The target is a DUF2591 domain-containing protein from Pseudomonas, and the binder is a nanobody; each chain is numbered sequentially from its first residue.

Target sequence: MSEFVEVKTQDLVGTALEWSVAKSAGWVNAKIVTHETPSKTYYEIRTPYGTRLQPSLDWSQGGPLISRCVTALNQSGTESWWAHAEGHLGTGETPLLAACRAIVASVLGDTVSVPKELMS
Starting nanobody, the first reference: QVQLVESGGGSVQPGESLRLSCQASGRDISNSAMAWYRQAPGKQRELVARITSDGRTNYGDSAWGRFTISRDNTRNTVYLQMTSLNVEDTAVYYCNGLIPEGPEPFNFRRYWGRGTQVTVSS

Here is the predicted structure of the unmutated complex.
């Protein structure tokens, strides 16, 4: 079993955020895939069909989430965004980052239990 | 076509209990996070309780200690057990879920029921 750590939802980034979005959606088949290179071990979230999940970076994945789940999306400054999902706030430097955090906050709350390996 | 239908609302006196039910149809909600929200007249809609697919619960400030959310996936149903009701609990209670529309990644949508009225009056 993976060890879990508690992370504030608005601190989620990268693979930890992608995993948290998948968990928020009830996507029970999302997989943590480990990759090793000579210089580093890194992790990906993938579907059973091999699709890499990156809703916070890939507009083709995150755009539909905004359309379906986000109730407000606002730019408050240069590279400063905030989003609401049913009154739950997410912030970030990009609209996808803010939106994904808002969605996770709306489902999982202001903190998320995340597999330790996904925290780099 | 997903449909969420709330029931169990009604008029009660302070201190009494009610159990609300939310029946989902059109989709199996076993893998979906579900929630109850409420809206009193002149107020913004607020979270009452939420429950993850694996049964973890989280409560809004107004519900803590008095209300219990639960789910029965075999009946495709979510419940809100409300105890020690008071006048401030008067509101329309809405069931809510983030439910997949198909097999594609992130193809899910937030659905709302039409609500059930709870009235607490002396």
């Amino acid at each position: 079993m993976s060890e879990f750590v508690e992370v504030k939802t608005q601190d989620l980034v990268g693979t930890a955020l992608e995993w948290s979005v998948a968990k928020s959606a009830g996507w029970v088949n999302a997989k943590i895939v480990t990759h090793e290179t000579p210089s580093k071990t890194y992790y990906e979230i993938r579907t059973p069909y091999g699709t890499r999940l990156q809703p916070s970076l890939d507009w083709s994945q995150g755009g539909p989430l905004i359309s379906r789940c986000v109730t407000a999306l606002n730019q408050s400054g240069t590279e400063s965004w905030w989003a609401h999902a049913e009154g739950h706030l997410g912030t970030g430097e990009t609209p996808l980052l803010a939106a994904c955090r808002a969605i996770v906050a709306s489902v999982l709350g202001d903190t998320v239990s995340v597999p330790k390996e996904l925290m780099s | 076509q997903v449909q969420l239908v709330e029931s169990g609302g009604g008029s009660v006196q302070p201190g009494e209990s009610l159990r609300l039910s939310c029946q989902a149809s059109g989709r199996d909600i076993s893998n979906s996070a579900m929630a109850w929200y409420r809206q009193a007249p002149g107020k913004q809609r607020e979270l009452v309780a939420r429950i993850t697919s694996d049964g973890r619960t989280n409560y809004g400030d107004s519900a803590w200690g008095r209300f219990t959310i639960s789910r029965d996936n075999t009946r495709n149903t979510v419940y809100l057990q409300m105890t020690s009701l008071n006048v401030e609990d008067t509101a329309v209670y809405y069931c809510n879920g983030l439910i997949p529309e198909g097999p594609e990644p992130f193809n899910f949508r937030r659905y709302w029921g039409r609500g059930t009225q709870v009235t607490v009056s002396s």

Every structure and every effect on binding described here is computed by a model, not measured at the bench.

Trial 1. Consider tyrosine in place of Arg50, in CDR2. In the reference, the Arg50 side chain hydrogen-bonds to the backbone of the target's Ala105 and Ser106. Relative to the reference, the predicted affinity of this binder for the target is lowered, and the starting design remains the reference. The model does not settle on a trustworthy placement for the variant, so no new contacts can be read. A likely factor is the loss of arginine's long, charged, hydrogen-bonding side chain, which tyrosine does not replace.

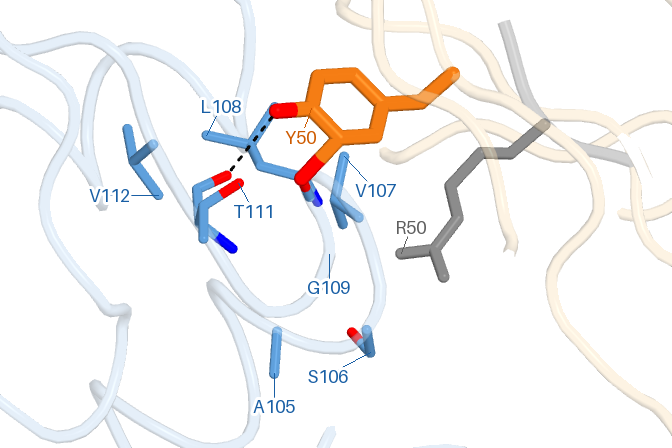
Tyrosine in place of Arg50, with the old side chain in gray, the new one in orange and target residues, including Ala105, Ser106 and Val107, in blue. Dashes in these pictures mark polar contacts in a single prediction; a bond that most other predictions lack is treated as absent in the text.

Trial 2. Logged: valine in place of Phe108, in CDR3. The phenylalanine ring lies against the target's Ala25, Leu65 and Cys69. Predicted affinity for the target: greatly improved. The replacement is kept, and the design carrying Val108 becomes the reference. Val108 touches only Ala25, so the gain comes with fewer contacts at this position, and the contacts do not explain it. A smaller side chain may simply fit better here, but that is a guess.

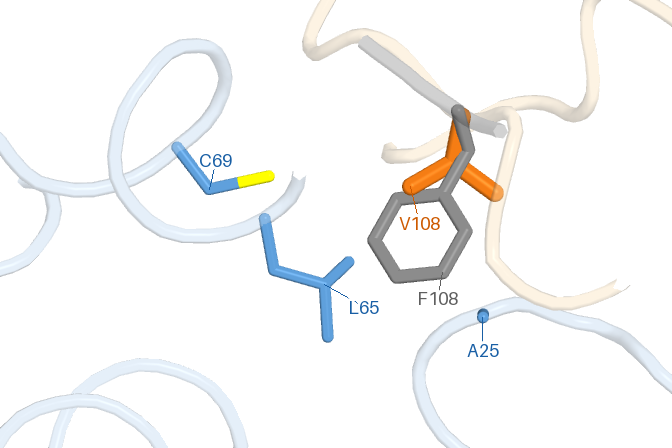
Valine in place of Phe108, shown with the target's Ala25, Leu65 and Cys69.

Trial 3. Assume the binder acquires tyrosine in place of Ser53, in CDR2. The serine makes no steady contact with the target. With the replacement, the complex is predicted to be more stable, by a plain margin, and Tyr53 joins Val108 in the reference. The new side chain rests against the target's Val28, and Arg50 hydrogen-bonds to the backbone of Ser106, while Pro105 of the binder loses its contact with the target's Trp27. The likely benefit is that a large aromatic side chain covers a nonpolar residue that serine leaves untouched.

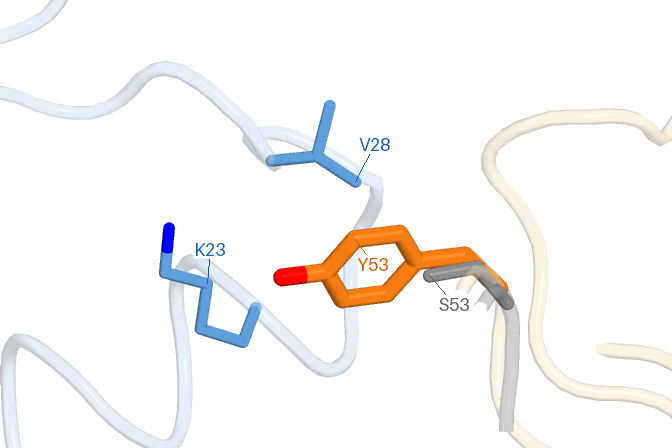
Tyrosine in place of Ser53, shown with the target's Lys23 and Val28.

Trial 4. Consider threonine in place of Asn58, near the end of CDR2. The asparagine only grazes the target's Leu108 and Gly109. Relative to the reference, the predicted affinity is neither raised nor lowered to any clear degree, and the reference keeps Asn58. Thr58 has no steady contact with the target. Since the asparagine contributes so little contact, there is probably little to lose.

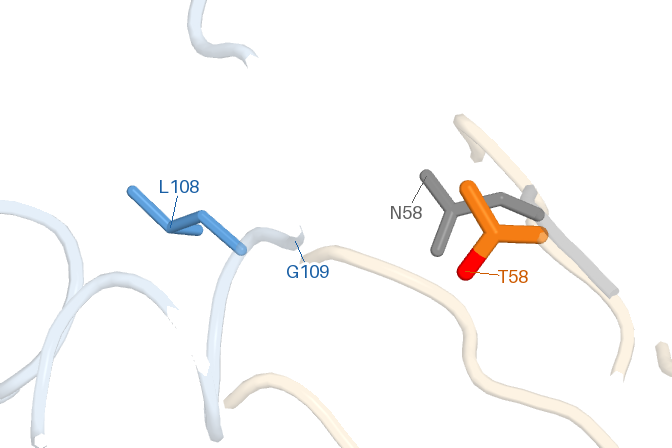
Threonine in place of Asn58, shown with the target's Leu108 and Gly109.

Trial 5. Logged: tryptophan in place of Arg109, in CDR3. The arginine sits close to the target's Arg68, a residue of the same charge. Predicted affinity for the target: worsened. The reference keeps Arg109. Trp109 lies against Arg68, and the binder's Phe106 gains a backbone hydrogen bond to that same residue, but Arg50 loses its hydrogen bond to the backbone of Ser106. That loss may contribute; the local contacts alone do not account for the result, since the replacement removes a like-charge pairing.

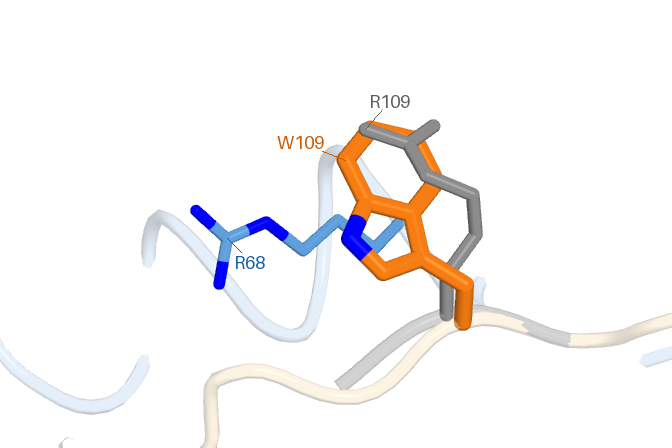
Tryptophan in place of Arg109, shown with the target's Arg68.

Trial 6. Assume the binder acquires isoleucine in place of Arg110, in CDR3. The arginine lies against the target's Glu86, forms a salt bridge with it, and hydrogen-bonds to Ser106. With the replacement, the complex is predicted to be far less stable, and the reference keeps Arg110. The model now docks the nanobody differently: the backbone of Ile110 hydrogen-bonds to the backbone of the target's Thr34 and Glu36. Isoleucine can offer neither the charge nor the side-chain hydrogen bond of arginine, which may be why the original placement is not held.

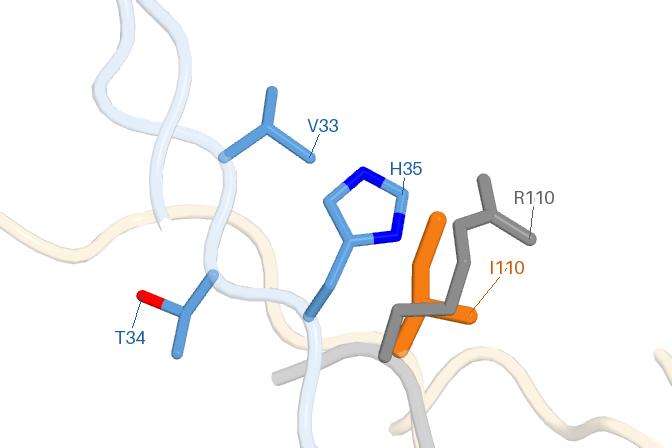
Isoleucine in place of Arg110, with the old binder laid onto the new pose, beside the target's Val33, Thr34 and His35.

Trial 7. Consider histidine in place of Asn31, in CDR1. The asparagine rests on the target's Gly26 and Val28. Relative to the reference, the predicted affinity is lowered, and the reference keeps Asn31. His31 still meets Val28 but not Gly26. Nearby, Tyr53 shifts its contact from Val28 to Lys23, Pro105 touches Trp27, and Arg50 loses its hydrogen bond to the backbone of Ser106. The bulkier ring probably disturbs its neighbors more than it adds.

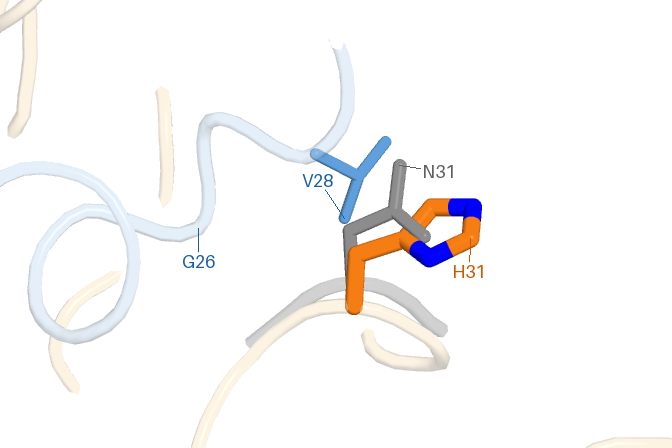
Histidine in place of Asn31, shown with the target's Gly26 and Val28.

Trial 8. Logged: tyrosine in place of Arg50 again, this time in a reference that carries Val108 and Tyr53. Arg50 hydrogen-bonds to the backbone of the target's Ala105 and Ser106 and also lies against Leu108 and Gly109. Predicted affinity for the target: greatly worsened. Arg50 stays in the reference. As before, the model gives no placement that can be trusted, so the new contacts remain unknown. The likely reason is also unchanged: tyrosine lacks the reach and charge of arginine.

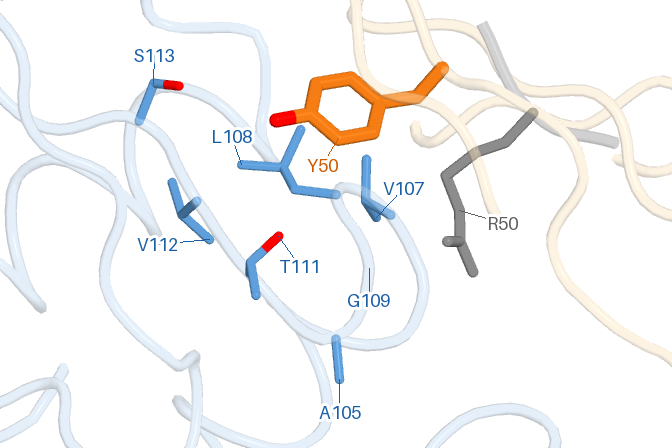
Tyrosine in place of Arg50 in the later reference, shown with target residues including Ala105, Val107, Leu108 and Gly109.

Trial 9. Assume the binder acquires lysine in place of Arg110. The arginine contacts Glu86 of the target, pairs with its charge, and hydrogen-bonds to Ser106. With the replacement, the complex is predicted to be about as stable as before, and the reference keeps Arg110. Lys110 still lies against Glu86 and hydrogen-bonds to Ser106, though the salt bridge is no longer seen. Lysine is also long and positively charged, which probably explains why it is an adequate substitute.

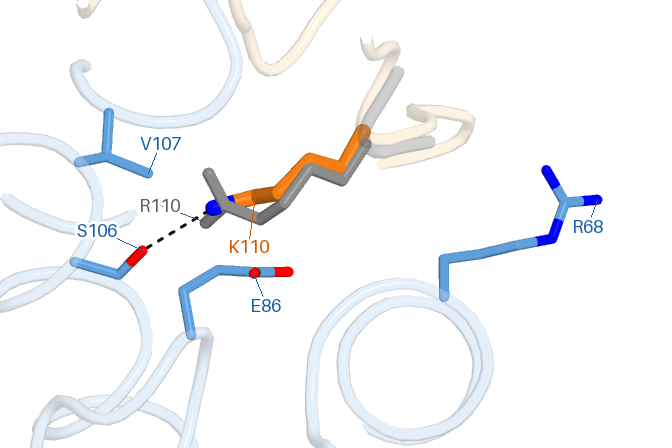
Lysine in place of Arg110, shown with the target's Arg68, Glu86, Ser106 and Val107.

Trial 10. Consider lysine in place of Tyr53. The tyrosine rests against the target's Val28. Relative to the reference, the predicted affinity is greatly lowered, and the reference keeps Tyr53. Lys53 makes only a marginal contact with the target's Lys23. Arg50 loses its hydrogen bond to the backbone of Ser106 and Phe106 its contact with Ala25, while Pro105 gains Trp27. A positive charge near another positive charge, in place of an aromatic ring on valine, is a likely cause.

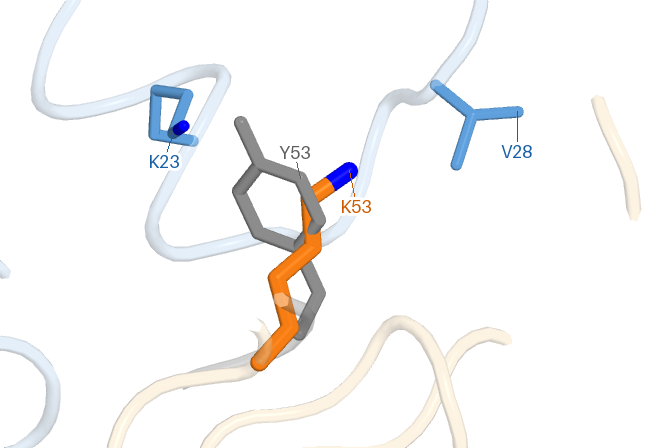
Lysine in place of Tyr53, shown with the target's Lys23 and Val28.

Trial 11. Logged: phenylalanine in place of Arg110. The arginine has the same contacts as in trial 9: packing and a salt bridge with Glu86, and a hydrogen bond to Ser106. Predicted affinity for the target: improved. Phe110 enters the reference alongside Val108 and Tyr53. The ring lies against the target's Cys69, Glu86, Ser106 and Val107; Trp112 of the binder gains a hydrogen bond to Glu86, and Leu98 loses Cys69. Broad contact by a large aromatic side chain probably outweighs the lost charge pairing.

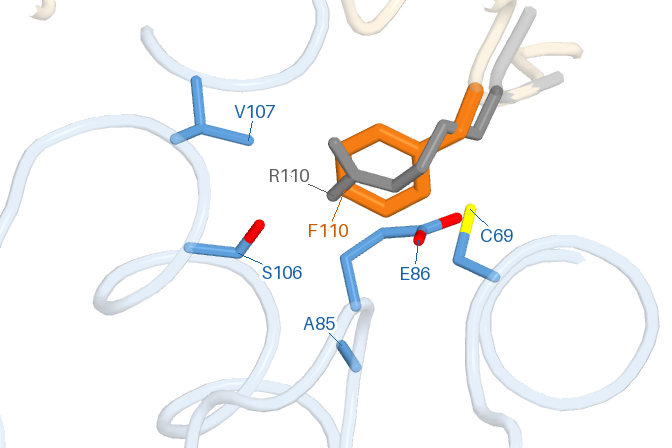
Phenylalanine in place of Arg110, shown with the target's Cys69, Ala85, Glu86, Ser106 and Val107.

Trial 12. Assume the binder acquires serine in place of Arg50. The arginine hydrogen-bonds to the backbone of the target's Ala105 and Ser106 and packs against Leu108. With the replacement, the complex is predicted to be far less stable, and the reference keeps Arg50. Ser50 hydrogen-bonds to the backbone of Val107 instead. Tyr37 and Asn58 of the binder pick up contacts, with His88 and Ser106 and with Leu108 respectively, while Asn31 loses Gly26. The short serine probably cannot replace all that arginine reaches.

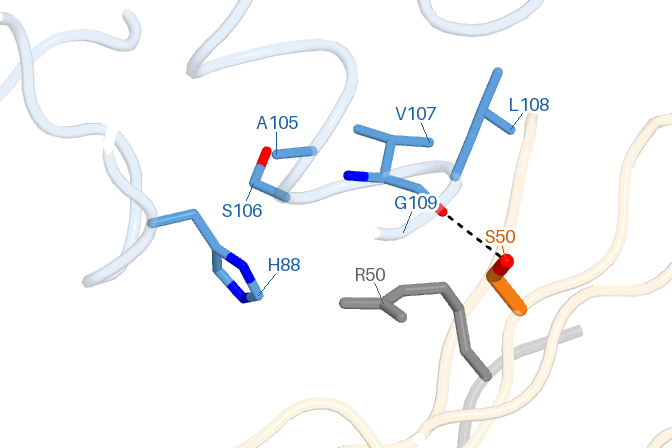
Serine in place of Arg50, shown with target residues including His88, Ala105, Ser106, Val107 and Leu108.

Trial 13. Consider aspartate in place of Asn107, in CDR3. The asparagine hydrogen-bonds to the target's Arg68. Relative to the reference, the predicted affinity is neither clearly raised nor clearly lowered, and the reference keeps Asn107. Asp107 packs against Arg68 and forms a salt bridge with it, but the binder's Glu101 loses its own salt bridge to the same arginine. One charge pairing seems to be exchanged for another, which may be why the net effect is small.

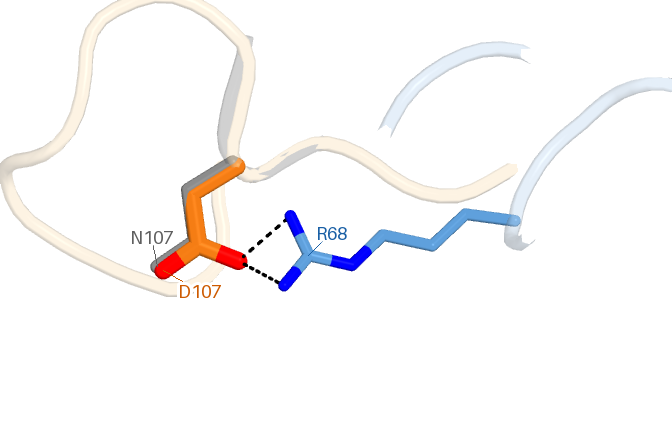
Aspartate in place of Asn107, shown with the target's Arg68.

Trial 14. Logged: aspartate in place of Asn58. The asparagine makes only slight contact with the target's Leu108. Predicted affinity for the target: maintained, near enough. The reference keeps Asn58. Asp58 grazes Leu108 and Gly109, and Ala33 of the binder gains contact with Val107. With so little contact on either side of the change, a small effect is unsurprising.

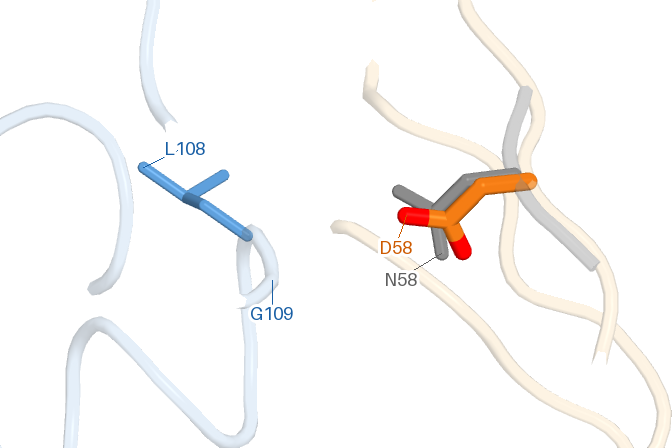
Aspartate in place of Asn58, shown with the target's Leu108 and Gly109.

Trial 15. Assume the binder acquires arginine in place of Tyr53. The tyrosine rests on the target's Val28. With the replacement, the complex is predicted to be far less stable, and the reference keeps Tyr53. Arg53 still lies against Val28, so that contact alone is not enough. Asn31 loses Gly26, and Glu101 loses its salt bridge with Arg68. The added positive charge, in a region that includes the target's Lys23, is a plausible cause.

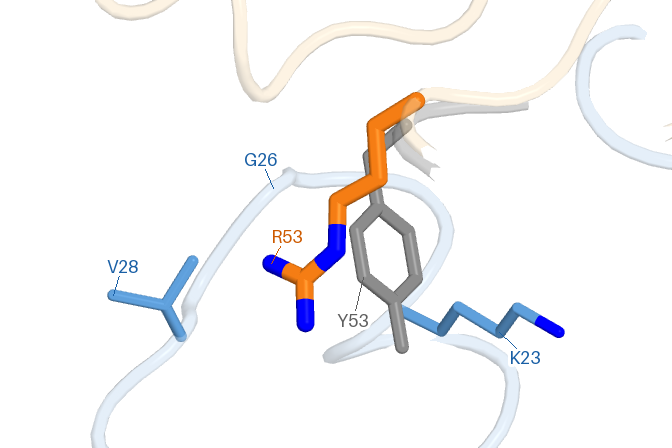
Arginine in place of Tyr53, shown with the target's Lys23, Gly26 and Val28.

The best design overall is therefore the reference set in trial 11, with Val108, Tyr53 and Phe110; its predicted affinity is far better than that of the starting nanobody.

Best design: QVQLVESGGGSVQPGESLRLSCQASGRDISNSAMAWYRQAPGKQRELVARITYDGRTNYGDSAWGRFTISRDNTRNTVYLQMTSLNVEDTAVYYCNGLIPEGPEPFNVRFYWGRGTQVTVSS

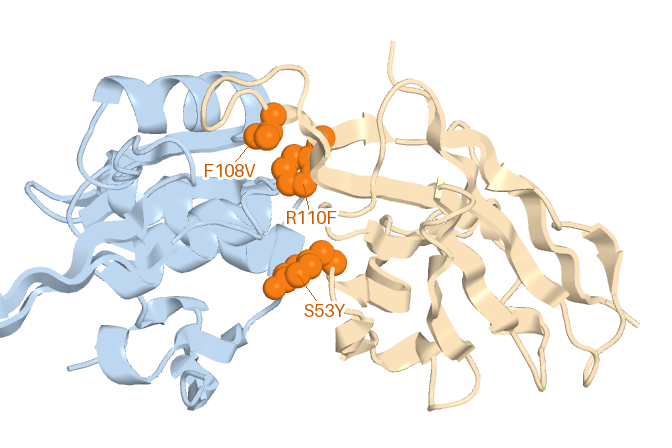
The whole final complex, with the target in pale blue, the binder in pale orange and the side chains that differ from the start as orange spheres.

For this target, the predictions favor a binder that keeps a long, positively charged arginine at position 50, where it reaches the backbone of Ala105 and Ser106; tyrosine and serine both fare worse. Position 53 favors tyrosine over Val28: serine is poorer, and lysine and arginine are much poorer, so positive charge is best avoided there. Position 110 favors phenylalanine across Cys69, Glu86, Ser106 and Val107. Arginine and lysine are workable, but isoleucine is not, so being nonpolar is not sufficient. Position 108 favors valine over phenylalanine, for reasons the contacts leave open.

Asn31 is preferable to histidine, and Arg109 to tryptophan, despite the nearby Arg68. At position 107, either asparagine or aspartate can engage Arg68, while position 58 tolerates asparagine, threonine or aspartate with little effect. Phe106 makes the widest nonpolar contact in the final model, with target residues including Val21, Ala22, Leu53 and Leu65. No trial replaces it, so its importance is inferred from contacts alone, but a large aromatic side chain there looks worth keeping.